The target is a divalent cation tolerance protein from Thermosporothrix. Its binding site spans helices rich in charged residues and a neighboring patch of strands and loops with exposed aromatic rings.

Target sequence: MTEETTGKSVINVVFTTDDEQEAWLISDELLNKRLISAVHVYSFRSRYWWKGELVSAQEWKVEAKTRVELYQEVEKRIKELHHYDTPEILAYPVERIHPRYKAWVEEETRQ

Starting minibinder, 83 residues: QRILSRNARRMLRQIVRYFARRFRKIIRAAARGEEEASERRPGGKGAGLTAAERLALALRKFRSALASNNFTVEDVFDYLRSQ

The binder meets this site with its first two helices and the loop between them. Each mutant is made from, and compared with, the best design so far, called the template. All structures and binding outcomes here are computed estimates, not measurements.

Problem: What is the verdict on the binder replacements R10→Q + Q14→L: tighter, looser or the same?

Solution: About the same, by prediction. In helix 1, R10's salt bridge and Q14's hydrogen bond to target D28 both go, while L14 still rests against it. These polar links seem dispensable here. The template stays.

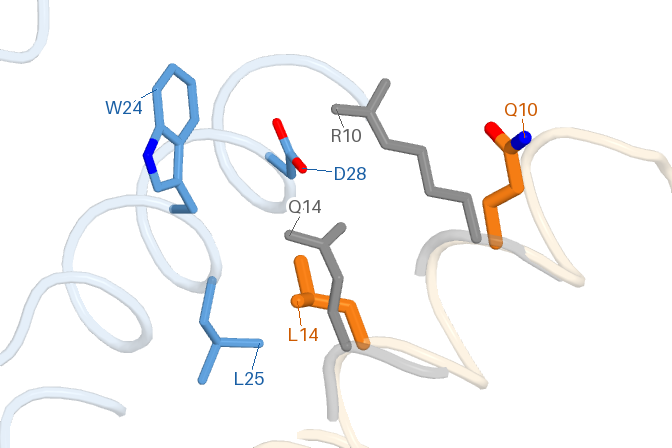
Q14→L and R10→Q near target W24, L25 and D28, with old side chains gray, new ones orange and target residues blue. These views use one predicted model apiece and draw its polar contacts as dashes; a bond that most other predictions lack is treated as absent in the text.

Problem: How would R17→V + R60→T change engagement with the target?

Solution: Predicted engagement is essentially unchanged, so the template stays. R17 in helix 1 only grazes target Q21, R60 in helix 2 has no lasting contact, and neither replacement finds a partner.

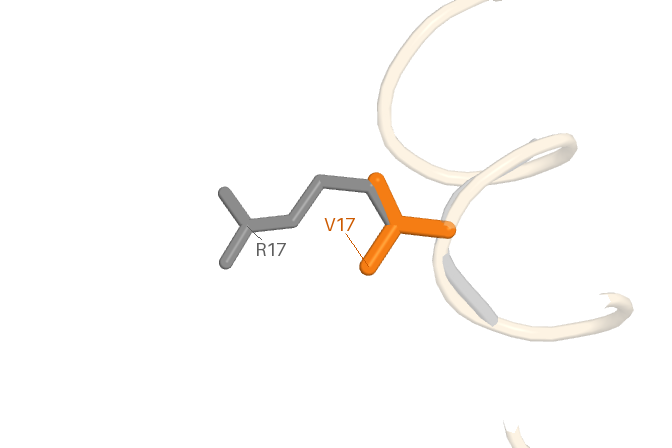
R17→V, with no target residue near enough to draw.

Problem: Is Y18→F + G44→S + S64→Y a good or bad idea for binding?

Solution: Good: predicted affinity rises, and this becomes the template. In helix 1, F18 gives up a hydrogen bond to target E22 but adds D19 to its packing against Q21, E22 and L25. In helix 2, Y64 trades serine's hydrogen bond to target E80 for packing on E80 and L81. Loop residue S44 only brushes the target. Broader ring contact may explain the gain, though no replacement is isolated.

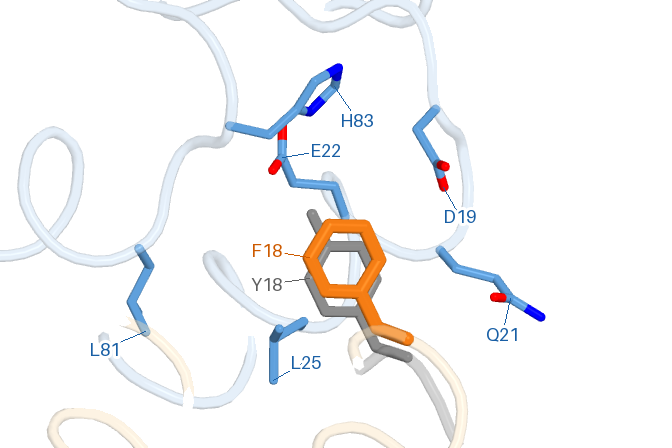
Y18→F among target D19, Q21, E22, L25, L81 and H83.

Problem: Does Q14→E + K45→M + K61→Q bind tighter, looser or the same?

Solution: Far looser, in the model. E14 puts a negative charge beside target D28. In helix 2, K61 hydrogen-bonds to the backbone of target K79, E80 and H82, and glutamine loses the K79 bond and the packing. M45 keeps the loop's backbone bond to target D85. Repulsion and the lost lysine are both plausible causes.

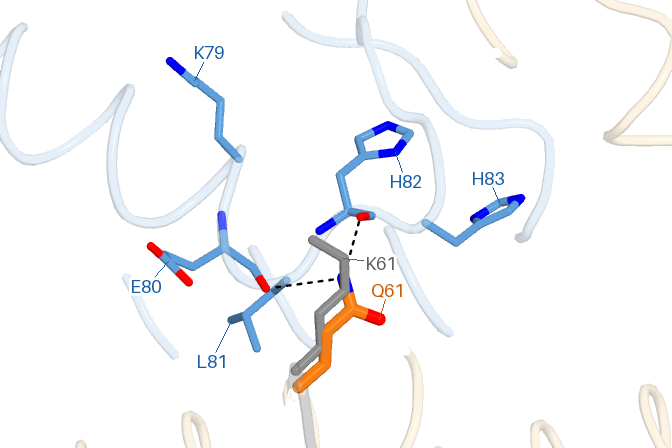
K61→Q beside target K79 through H83.

Problem: How would I15→L + F19→V affect engagement?

Solution: Predicted engagement weakens greatly. L15 packs on target L25 as isoleucine did, and V19 loses only a glancing touch. Nearby, binder M11 loses target L25 and E29, and Q14 its bond to D28. Helix 1 may sit differently, since the direct contacts explain little.

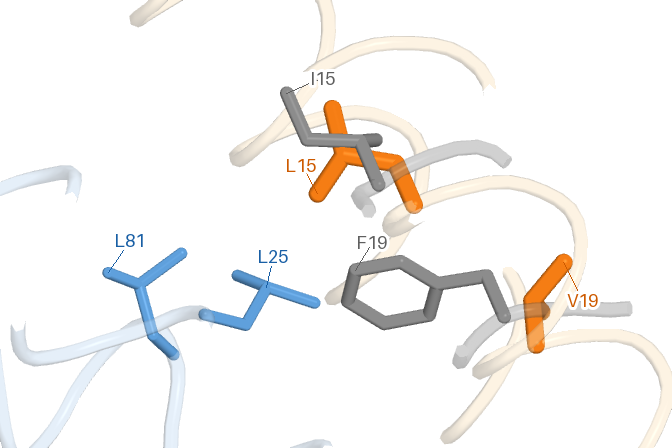
I15→L and F19→V near target L25 and L81.

Problem: Good idea or bad: Q14→T + F18→M + Y64→M?

Solution: Bad, with a steep predicted drop. T14 packs on target L25 but lacks glutamine's hydrogen bonds. M18 loses target D19, and M64 loses L81. Flexible methionines probably cover these surfaces less well than rings.

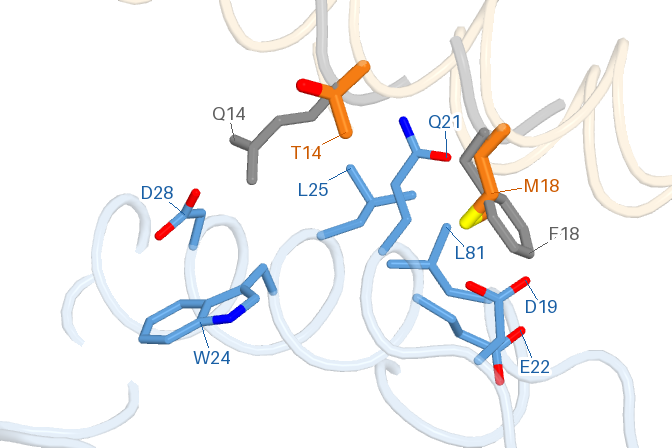
F18→M and Q14→T near target D19, Q21, E22, W24, L25 and D28.

Problem: What is the verdict on E39→R + K45→R + K61→E?

Solution: Far looser by prediction, with no reliable bound arrangement. In the template, loop residue E39 skims target W50 and K45 bonds to D85 through its backbone. Reversing K61's charge is a likely culprit, since backbone carbonyls near a helix end welcome a positive group.

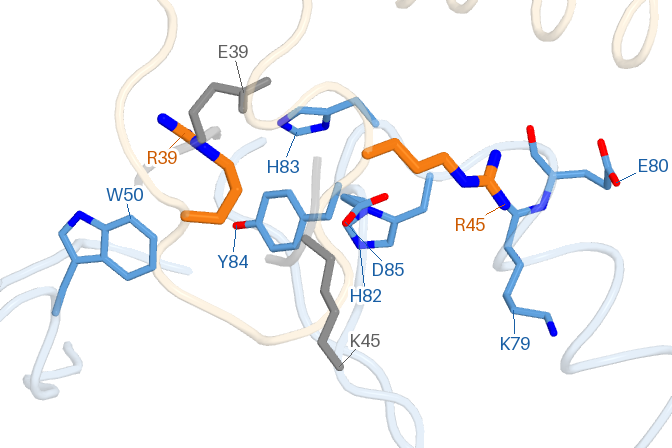
K45→R and E39→R overlaid on the template's pose, near target W50, Y84 and D85.

Problem: How would R41→A + Y64→N change engagement?

Solution: It weakens sharply in the prediction. Loop residue R41 pairs with target E59, and both hydrogen-bonds to and lies against Y48 and Y84. Arginine's flat, charged tip suits aromatic rings beside an acid, whereas alanine keeps only the Y84 packing. N64 also lets go of target E80 and L81.

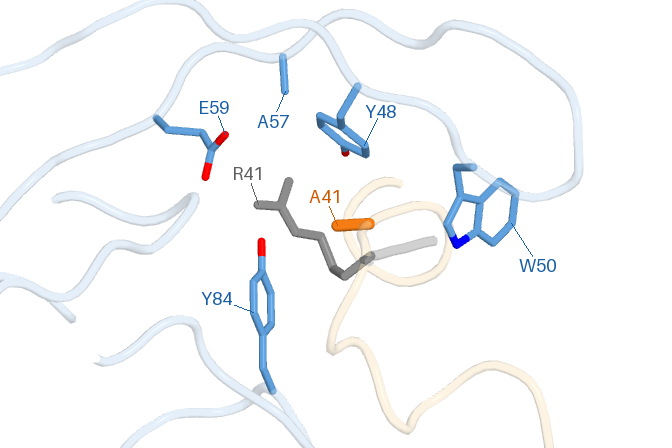
R41→A near target Y48, W50, A57, E59 and Y84.

Problem: Is N7→R + R17→D + E74→Q a good or bad idea?

Solution: Good: modelled binding improves, making this the template. R7 in helix 1 reaches target N32, where asparagine had no steady contact. D17 and Q74, the latter in helix 3, have no partners. The added reach may help, but the contacts explain little more.

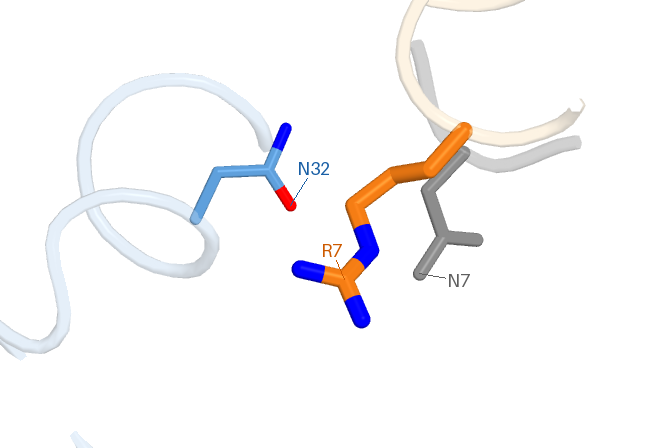
N7→R beside target N32.

Problem: Tighter, looser or the same with I15→E + R21→V + R22→I?

Solution: Predicted to be far looser, and the model finds no convincing placement. In the template's helix 1, I15 packs on target L25, R21 pairs with D19, and R22 lies on H83. Putting a charge against leucine is probably costly.

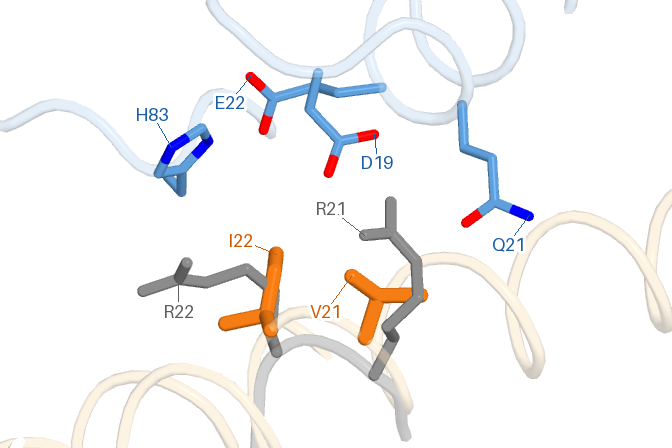
R21→V and R22→I overlaid on the template's pose, near target D19, Q21, E22 and H83.

Problem: What would R21→Y + R22→A + R41→N do to engagement?

Solution: Computed engagement falls a long way. Y21 loses the salt bridge to target D19, and A22 leaves H83. N41 bonds to target Y84 but misses Y48 and E59, again suggesting that this position needs arginine's length and charge.

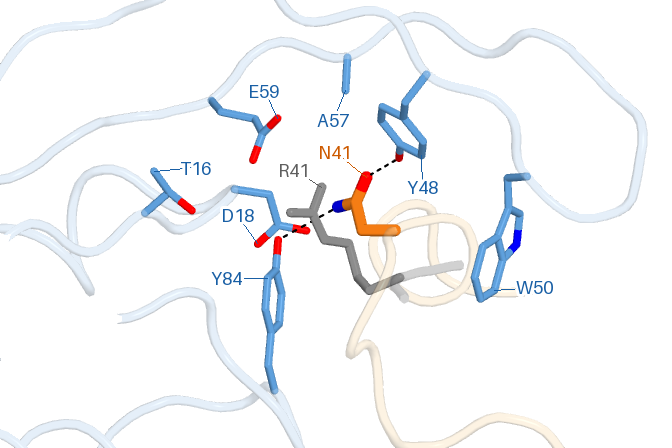
R41→N near target T16, D18, Y48, W50, A57, E59 and Y84.

Problem: Good or bad for binding: R7→A + R41→E + K45→L?

Solution: Bad, as predicted binding drops. A7 loses target N32, while E41 gives up Y48 and E59 and brings a like charge near D18. L45 finds target W50, but the loop loses backbone bonds to D85 and T86.

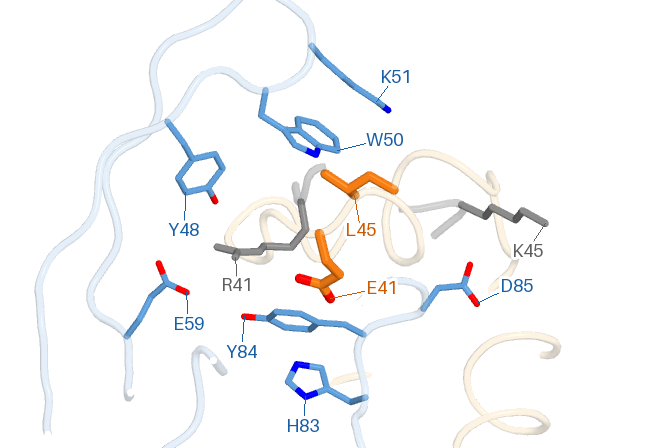
R41→E and K45→L near target Y48, W50, K51, E59, H83, Y84 and D85.

Problem: What is the verdict on R32→N + A47→E?

Solution: About the same predicted binding, so the template stays. Position 32 in helix 1 has no partner either way. E47 in the loop gains a salt bridge to target K51, perhaps too exposed to water to add much.

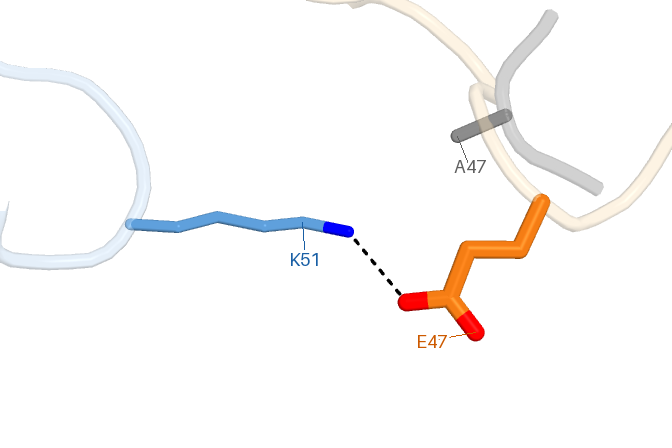
A47→E beside target K51.

Problem: How would Q14→L + R21→S alter engagement?

Solution: Predicted engagement strengthens, and this becomes the template. L14 exchanges a hydrogen bond to target D28 for packing across W24, L25 and D28. S21 surrenders the D19 salt bridge, while binder F18 gains target Q21 and H83. Nonpolar contact plausibly helps, but Q14→L made no clear difference alongside R10→Q, so context seems to matter.

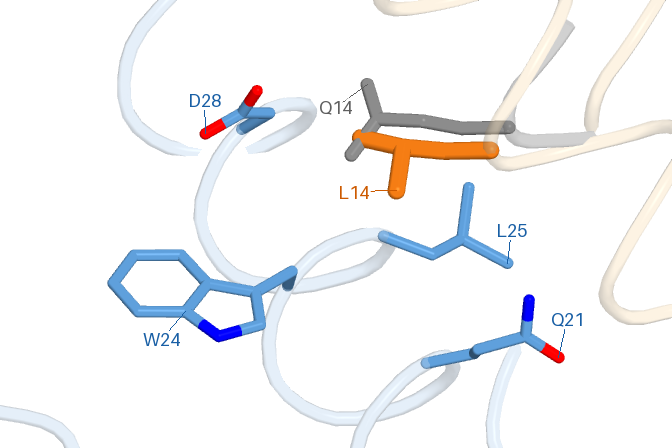
Q14→L among target Q21, W24, L25 and D28.

Problem: Is F19→R + S44→V + K61→Q a good idea?

Solution: No, predicted affinity plunges. R19 bonds to the backbone of target L81 and V44 packs on Y84, but Q61 again loses the K79 bond and its packing on E80 and H82. Every mutant lacking K61 fares badly, though always with other replacements aboard.

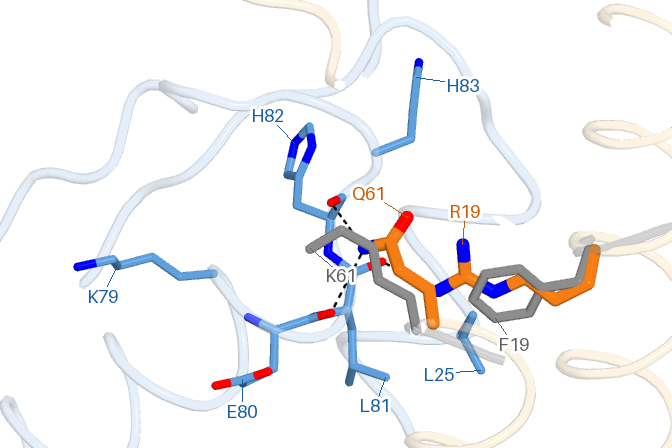
K61→Q and F19→R near target L25 and K79 through H83.

Problem: Does S21→Q + R40→Y + A65→M bind tighter, looser or the same?

Solution: Far looser, by prediction. Binder Q21 bonds to target D19 and Q21, Y40 retains the loop's contacts with Y48 and W50, and M65 in helix 2 packs on L25, E29 and L81. However, binder M11 loses target L25, F18 loses H83, and S38 loses Y84. Methionine may crowd the interface, but the cause is uncertain.

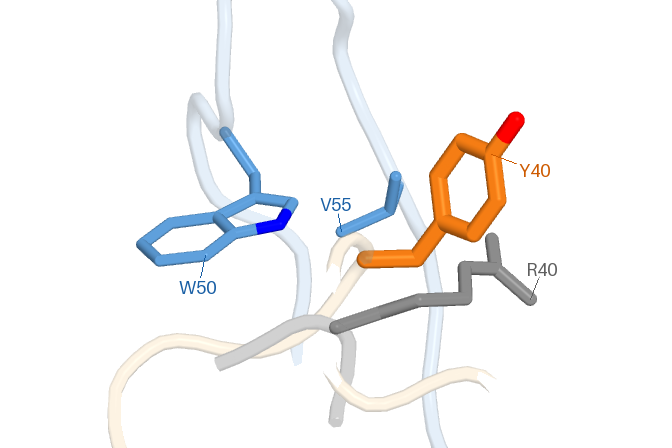
R40→Y beside target W50 and V55.

The best design carries N7→R + Q14→L + R17→D + Y18→F + R21→S + G44→S + S64→Y + E74→Q. It is predicted to bind far better than the start, with a confidently modelled interface.

Final sequence: QRILSRRARRMLRLIVDFFASRFRKIIRAAARGEEEASERRPGSKGAGLTAAERLALALRKFRYALASNNFTVQDVFDYLRSQ

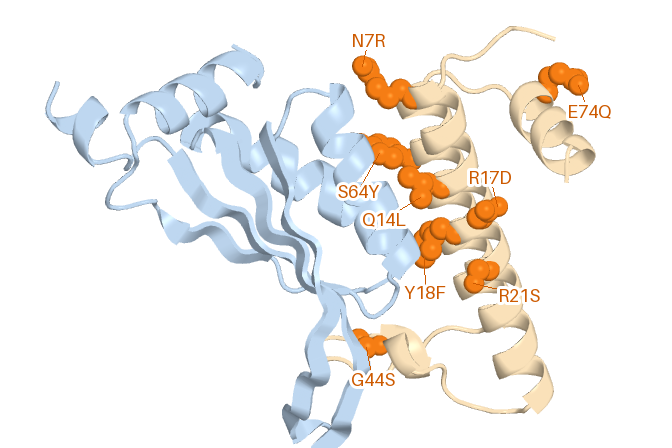
The final complex, with the target pale blue, the binder pale orange and side chains that differ from the start as orange spheres.

So what does this target want? The predictions favor nonpolar binder residues M11, L14, I15 and F18 around target L25, and an aromatic ring at binder position 64 over target E80 and L81. They also favor two positive binder anchors: R41 against target Y48, Y84 and E59, and K61 against the backbone of target K79, E80 and H82. Binder positions 17, 32, 47 and 60 look tolerant, and serine suffices at 21.

The predictions argue against acids at binder positions 14, 15, 41 and 61, shortening either anchor, shrinking F19, or swapping the rings at 18 and 64 for methionine. Because replacements come in groups, each preference remains an inference.